The target is the sulfur carrier protein ThiS from Legionella sp. km772.

Target sequence: MEGEFSVVITINGETKPLENKYLSDALVAWGYSMNLPMAIAVNYAVVPHSAYATWELKPNDIIEILMPMQGG

Starting nanobody, numbered sequentially along the chain: EVQLVESGGGLVQAGGFLRLSCELRGSTSGSTIDAWFRQAPGKEREFVAGMSRKKIYAEFVKGRFTISRDNAKSTVYLQMSSLKPEDTAIYFCARFVFDEDDPDGDPTEYWGRGTQVTVSS

This is the structural model for those sequences.
Amino acid sequence: MEGEFSVVITINGETKPLENKYLSDALVAWGYSMNLPMAIAVNYAVVPHSAYATWELKPNDIIEILMPMQGG
Amino acid sequence: EVQLVESGGGLVQAGGFLRLSCELRGSTSGSTIDAWFRQAPGKEREFVAGMSRKKIYAEFVKGRFTISRDNAKSTVYLQMSSLKPEDTAIYFCARFVFDEDDPDGDPTEYWGRGTQVTVSS
């Protein structure tokens, strides 16, 4: 158990261990498919889909993942 | 063809409240996210709140602001309370529209022109 020294991030308001260097790898680990329609903000700035694979996550990053509602 | 029109900004004393409105004129087809962003002088535009499958709020505004949508009026709201001088910014509404024929692509972004919120101490 190494929780006392784990580096953390916040995802949609929940604290989680930072276990992946890149955003795309973290998304897969969190259960998101890379072909899902979604918008992501890291530290309140929108990250385009093209940047997911090279976006390096840092300790205490705040990540907001928004998935669209069905169109009406 | 598509236009987002913000209103409801103004000057308010610290501790006060405002309700911002964002009317969608026109229509969009596909899945959507509606959101509010803000930009203070000399700062980058930053996410404030999003209306998605669930409501998502930036950590700095959690508990003070509420996003909502009235589909009959094609309008998204940001109810702001307990306002602080650091909330002073131009507030923009945005709609992100996902193309069902290109689900892996970036959404089309529609942005309003913004409404000024000024909170005095």
């Amino acid at each position: 158990m190494e929780g006392e020294f784990s580096v953390v991030i916040t995802i949609n308001g929940e604290t989680k261990p930072l276990e992946n260097k890149y955003l795309s790898d973290a998304l897969v680990a969190w259960g998101y498919s890379m072909n899902l329609p979604m918008a992501i903000a890291v530290n309140y700035a929108v990250v385009p889909h093209s940047a997911y694979a090279t976006w390096e996550l840092k300790p205490n990053d705040i990540i907001e993942i928004l998935m669209p509602m069905q169109g009406g | 063809e598509v236009q987002l029109v913000e209103s409801g900004g103004g000057l308010v004393q610290a501790g006060g409240f405002l309700r911002l409105s964002c009317e969608l004129r026109g229509s969009t087809s596909g899945s959507t996210i509606d959101a509010w962003f803000r930009q203070a002088p000399g700062k980058e535009r930053e996410f404030v709140a999003g209306m998605s499958r669930k409501k998502i709020y930036a950590e700095f505004v959690k508990g003070r602001f509420t996003i909502s949508r009235d589909n009959a009026k094609s309008t998204v709201y940001l109810q702001m309370s307990s306002l602080k001088p650091e909330d002073t910014a131009i507030y923009f509404c945005a709609r992100f529209v996902f193309d069902e024929d290109d689900p892996d692509g970036d959404p089309t972004e529609y942005w309003g022109r913004g409404t000024q919120v000024t909170v005095s101490s």

All structures and binding effects described here are computed, and would have to be confirmed by experiment.

The first candidate combines Ile33Val, Ser52Arg, Glu59Asp and Phe96Ile in the nanobody, and predicted affinity decreases sharply. In the starting design, binder Ile33 lies against target Leu66, Met67 and Pro68, binder Ser52 meets the same Leu66, and binder Glu59 forms a backbone hydrogen bond to target Tyr44. The variant cannot be placed reliably. Arginine may be too bulky here, but no mutation is isolated. The starting design remains the incumbent, the best so far and the basis for the next candidate.

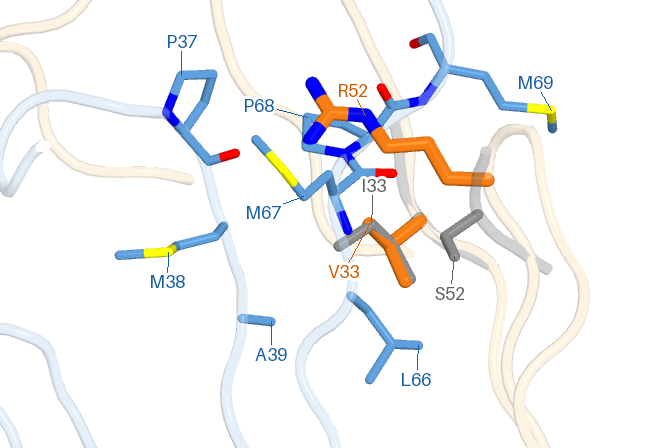
Ile33Val and Ser52Arg overlaid on the earlier pose near target Leu66 to Met69, with old side chains gray, new ones orange and target residues blue. Each close-up shows one of several predicted models, with close polar atoms joined by dashes; a bond that most other predictions lack is treated as absent in the text.

Gly30Ala, Ser31Gly, Glu100Ile and Asp104Leu together are expected to hurt. In CDR1, position 30 loses its backbone hydrogen bond with target Gly71, and position 31 now only grazes target Pro68. Binder Leu104 adds a contact with target Leu36, apparently too little to compensate, while position 100 has no stable target contact before or after.

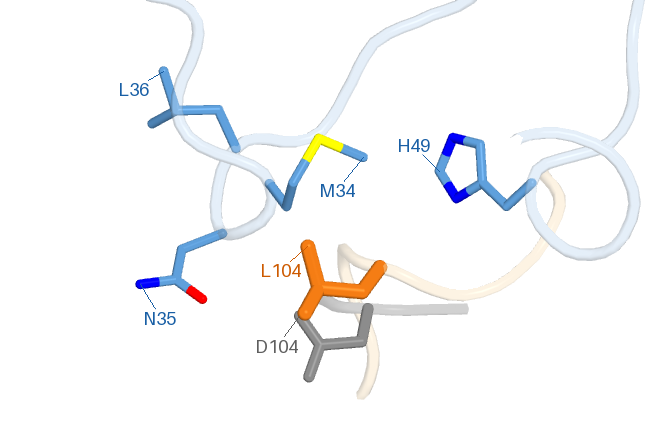
Asp104Leu near target Asn35, Leu36 and His49.

Ser52Val alone is predicted to destabilize the complex greatly. The original CDR2 serine rests against target Leu66, whereas valine yields no trustworthy binding mode. There is probably too little room for a branched side chain.

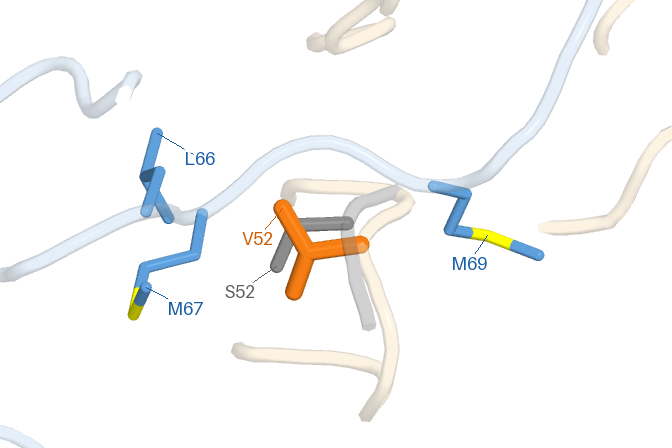
Ser52Val beside target Leu66, Met67 and Met69.

A candidate carrying Ile33Gly, Ser52Ala, Tyr57Ser and Asp106Asn is far inferior by the score, and its placement is uncertain. Glycine removes the side chain that covers target Leu66 to Pro68, a plausible cause. However, position 52 also changes, as does binder Asp106, which hydrogen-bonds to the backbone of target His49.

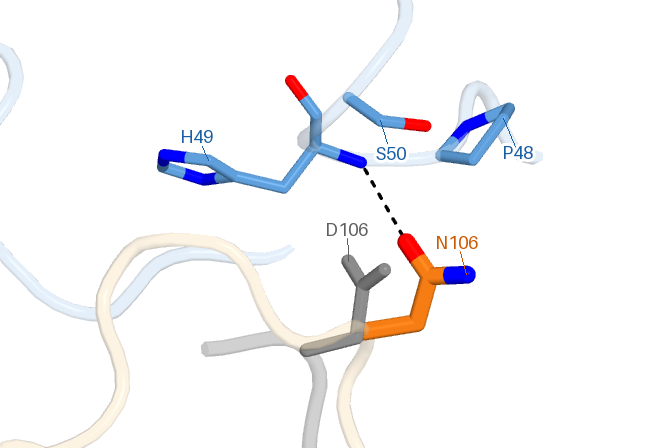
Asp106Asn with target Pro48, His49 and Ser50.

With Ile33Gln, Gly50Asp, Met51Asp and Tyr57Leu, predicted affinity decreases steeply, and no dependable complex emerges. In the incumbent, binder Ile33 and Gly50 lie by target Leu66, and binder Met51 touches target Met69. Polar or charged groups at these positions would probably have to shed water without finding partners on the nonpolar surface.

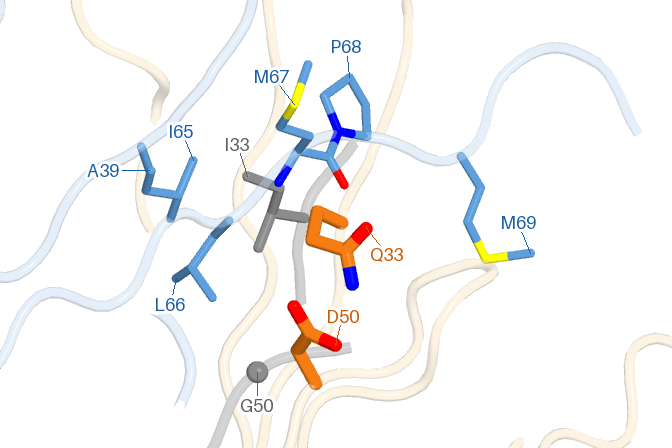
Ile33Gln and Gly50Asp near target Ala39 and Ile65 to Met69.

The combination of Arg53His, Ala58Glu, Phe98Val and Asp104Gly is predicted to be very harmful, leaving the binding geometry unresolved. It shrinks binder Phe98, which spans target Pro37, Met38 and Pro68, and puts a charge where binder Ala58 meets target Tyr44. Either could matter, though the mutations cannot be separated here.

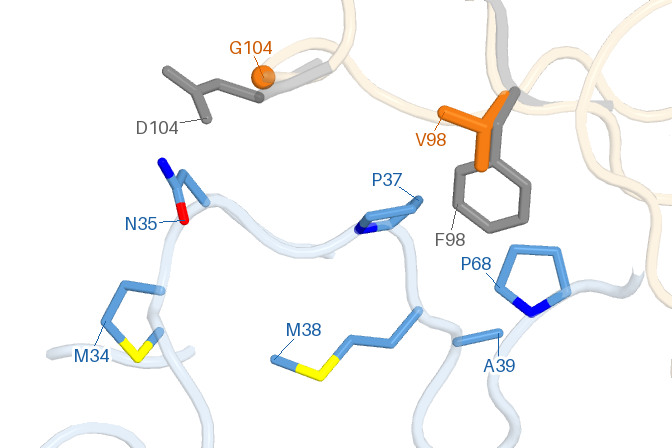
Phe98Val and Asp104Gly overlaid on the earlier pose, with target Asn35, Pro37, Met38 and Pro68.

Phe98Leu by itself is expected to hurt badly. The CDR3 ring bridges two target loops, one bearing Pro37 and Met38 and the other Pro68, and with leucine the nanobody has no reliable placement. Hydrophobicity alone thus seems insufficient. A flat aromatic face, a common partner for proline rings, may be needed.

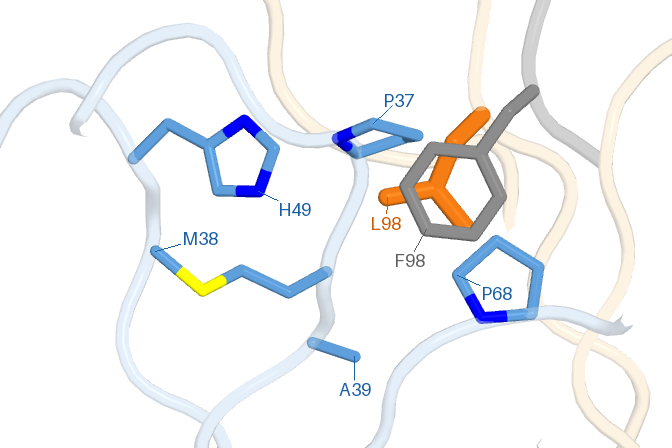
Phe98Leu among target Pro37, Met38, Ala39 and Pro68.

For Ser52Met, predicted affinity decreases by a large margin. Methionine might seem a natural partner for target Leu66, which the serine touches, yet no credible pose results. As with valine and arginine, the likely difficulty is size.

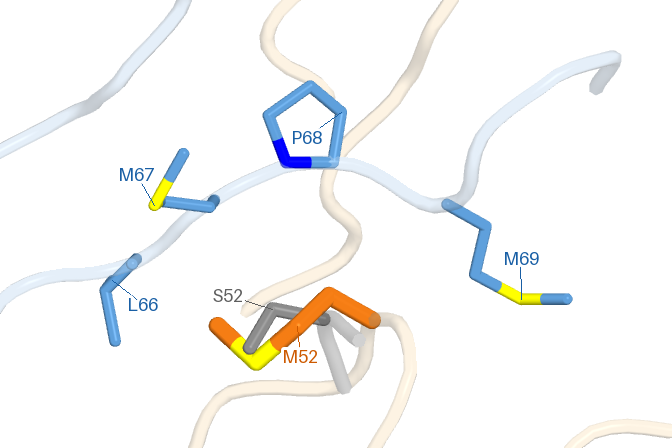
Ser52Met alongside target Leu66 to Met69.

Ser31Val, Ile33Val, Met51Trp and Arg53Leu give a candidate that is inferior by the score. Binder Val31 gains target Pro37, but the shorter Val33 loses target Met67, and binder Glu59 no longer reaches target Ile62. Binder Trp51 and Leu53 preserve the contacts of their predecessors. Thinner packing at position 33 may contribute, although these mixed changes do not settle the cause.

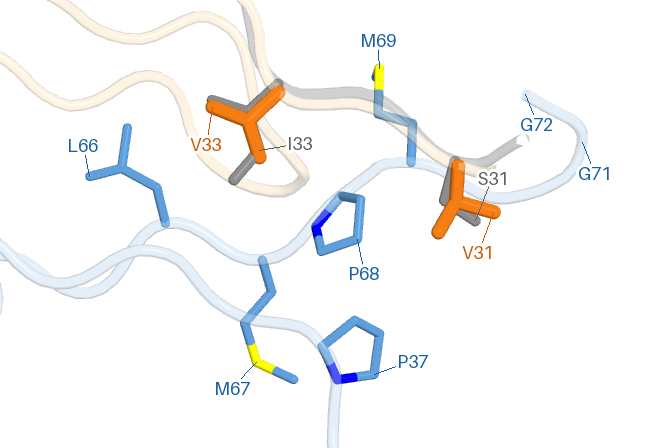
Ile33Val and Ser31Val near target Pro37, Leu66, Met67 and Pro68.

Ile33Phe is predicted to be harmful. Isoleucine fits against target Leu66, Met67 and Pro68, while the phenylalanine variant has an uncertain pose. Since the candidates with smaller or polar residues here also fall behind, albeit with other mutations present, the site appears to suit the size and shape of isoleucine.

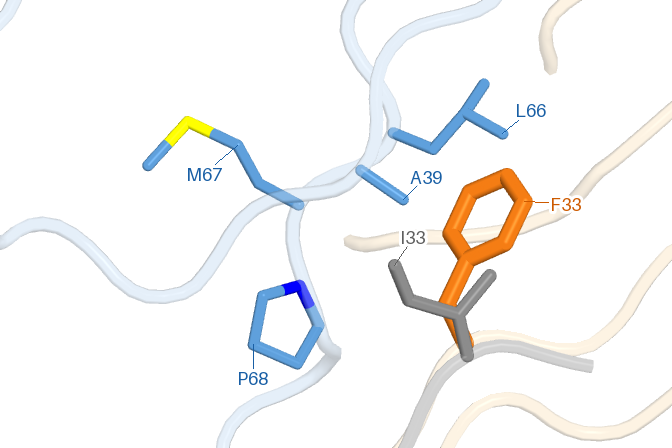
Ile33Phe with target Ala39, Leu66, Met67 and Pro68.

Arg53Lys is predicted to be harmless but offers no clear gain, so the starting design stays the incumbent. Lysine, like arginine, lies against target Met67 and shares a backbone-to-backbone hydrogen bond with it. That bond requires no particular side chain, which may explain the tolerance.

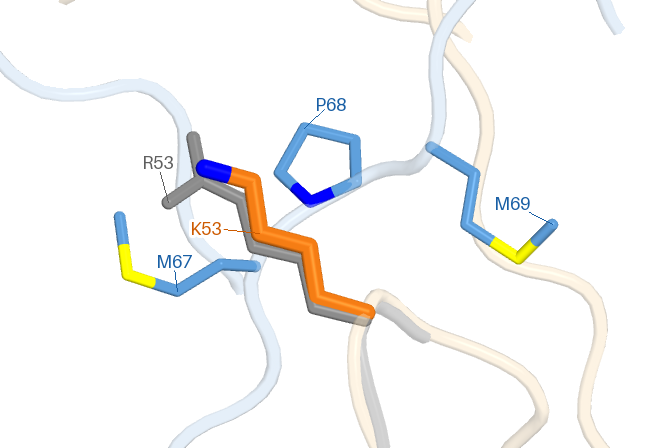
Arg53Lys beside target Met67, Pro68 and Met69.

Thr32Val is predicted to stabilize the complex, and this candidate becomes the incumbent. The CDR1 residue keeps its backbone hydrogen bond with target Met69 and now also touches target Gly71, while binder framework residue Arg69 gains a hydrogen bond to the backbone of target Gln70. Replacing a hydroxyl with a methyl preserves the branched shape and probably gives the target's C-terminal tail a better surface to rest on.

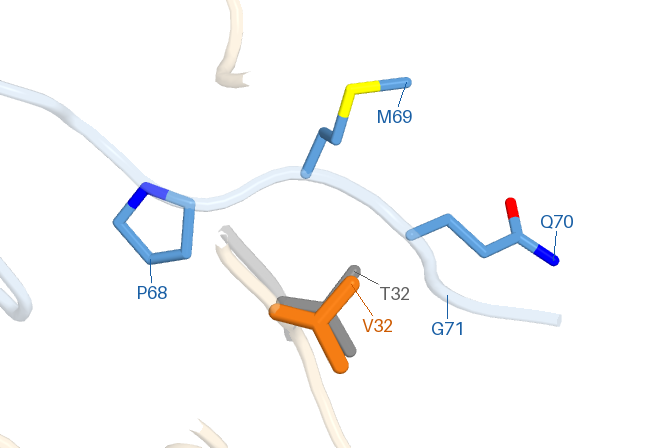
Thr32Val alongside target Pro68 to Gly71.

When Arg53Leu, Lys54Glu, Lys55Ile and Gly105Asn are added, predicted affinity increases, and all four are carried forward. Binder Leu53 retains the backbone bond and packing with target Met67, though the arginine's hydrogen bond to the backbone of target Pro68 disappears. In CDR3, Asn105 trades the glycine's bond to target His49 for one to the backbone of target Asn35 and a contact with target Pro37, while binder Asp104 withdraws from that Asn35. Binder positions 54 and 55 make no lasting target contact. Asn105 is therefore a plausible contributor, but it is not tested alone.

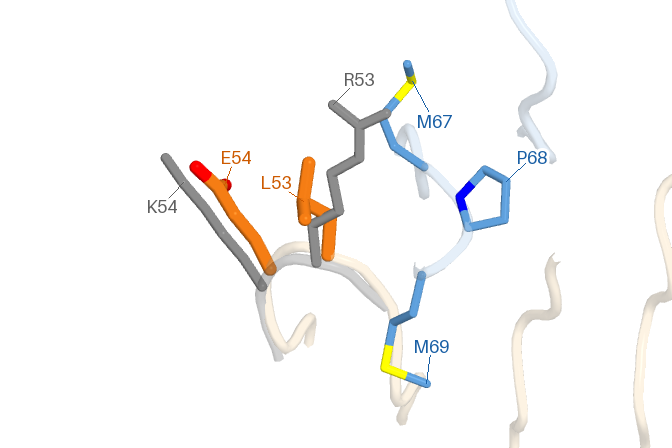
Arg53Leu and Lys54Glu with target Met67, Pro68 and Met69.

The candidate with Ser29Thr, Ser52Gly, Asp104Glu and Asp106Ile is superior by the score and replaces the incumbent. Binder Gly52 only brushes target Leu66 to Met69, and may relieve crowding where larger residues fare poorly. Binder Glu104 and Ile106 lack the aspartates' hydrogen bonds with target His49, although Ile106 still leans on it. Binder Asn105 gains target Leu36, and position 29 stays out of steady contact. How the benefit divides among the mutations is unknown.

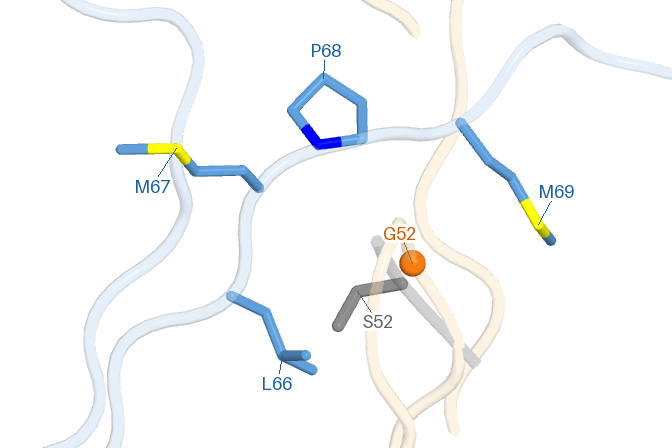
Ser52Gly near target Leu66 to Met69.

Thr28Val, Leu53Ala, Ile56Val and Glu100Pro are together predicted to destabilize the complex. Binder Ala53 keeps the backbone bond but gives up the leucine's packing against target Met67 and Met69, and binder Glu59 loses its hydrogen bond to target Tyr44. These losses are the likeliest explanation, since binder Val56 still meets target Glu64 and Leu66 and the other two mutated positions have no persistent contact.

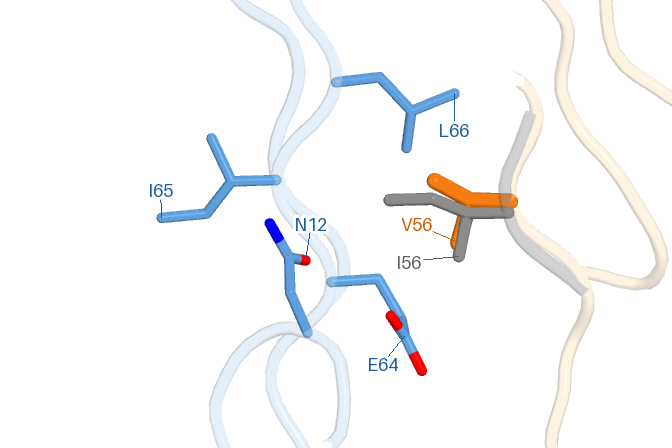
Ile56Val with target Asn12, Glu64 and Leu66.

Asp34Ala leaves predicted affinity essentially unchanged and is not retained. Both versions of this CDR1 residue merely skim target Met69, suggesting that its charge matters little. Elsewhere, binder Arg69 gains a bond to the backbone of target Gln70, while binder Leu53 loses contact with target Met69.

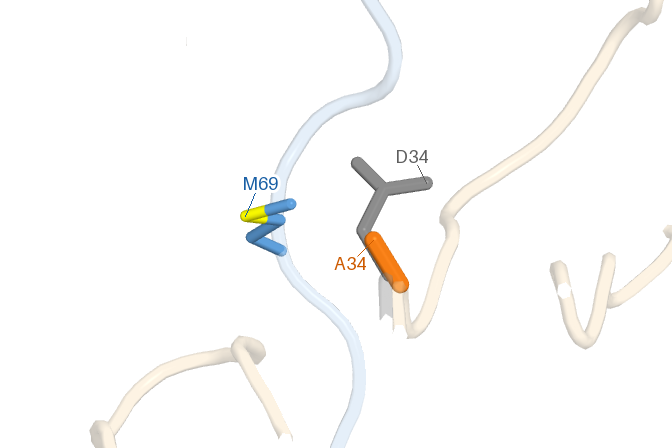
Asp34Ala beside target Met69.

Gly30Ala, Gly50Phe, Leu53Ser and Phe96Ile in combination are expected to hurt severely. The contacts do not explain this: binder Ala30 forms a backbone bond with target Gly71, binder Phe50 meets target Leu66, and binder Ser53 adds a hydrogen bond to the backbone of target Met67 while losing target Met69. A ring in place of glycine could strain the nanobody, but that is conjecture.

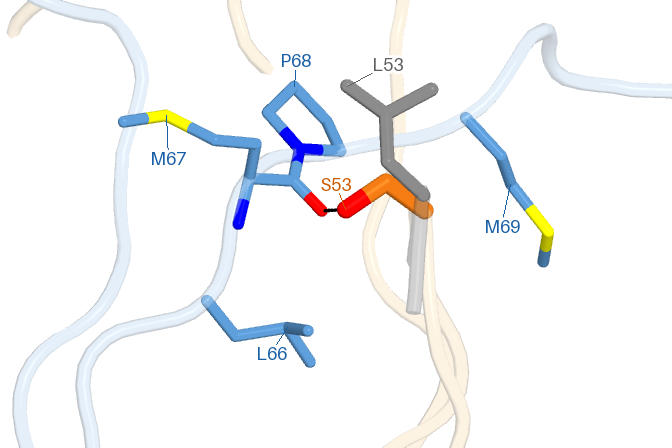
Leu53Ser alongside target Leu66 to Met69.

The best design overall carries Ser29Thr, Thr32Val, Ser52Gly, Arg53Leu, Lys54Glu, Lys55Ile, Asp104Glu, Gly105Asn and Asp106Ile. It is far superior to the starting design by the score, and its interface is predicted with confidence.

Final sequence: EVQLVESGGGLVQAGGFLRLSCELRGSTTGSVIDAWFRQAPGKEREFVAGMGLEIIYAEFVKGRFTISRDNAKSTVYLQMSSLKPEDTAIYFCARFVFDEDDPENIPTEYWGRGTQVTVSS

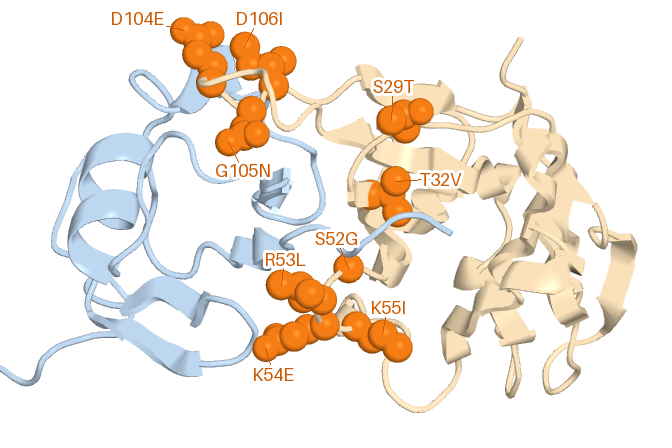
The whole final complex, with the target pale blue, the binder pale orange and side chains that differ from the start as orange spheres.

The predictions favor a binder that holds the target's Leu66 to Gly71 stretch through backbone hydrogen bonds and closely fitted nonpolar side chains. Binder positions 32 and 53 supply the bonds, to target Met69 and Met67 respectively. Valine is preferred to threonine at 32, while 53 accommodates arginine, lysine or leucine, all long enough to lie against target Met67. Nearby, the favored binder residues are isoleucine at 33, methionine at 51 and glycine or serine at 52, with phenylalanine at 98 linking this stretch to target Pro37 and Met38.

Around that core, binder Phe47, Ala58, Glu59 and Phe60 engage target Tyr44, binder Phe37 meets target Val46, and binder Ile56 covers target Glu64 and Leu66. Binder Asn105 and Ile106 reach the target's Asn35 loop and His49, though none of these outer positions is tested singly. The predictions argue against added bulk at binder position 52, a ring at 33 and loss of the ring at 98. Less directly, they also disfavor small or polar residues at 33, acidic residues at 50 and 51, and a large side chain at 50.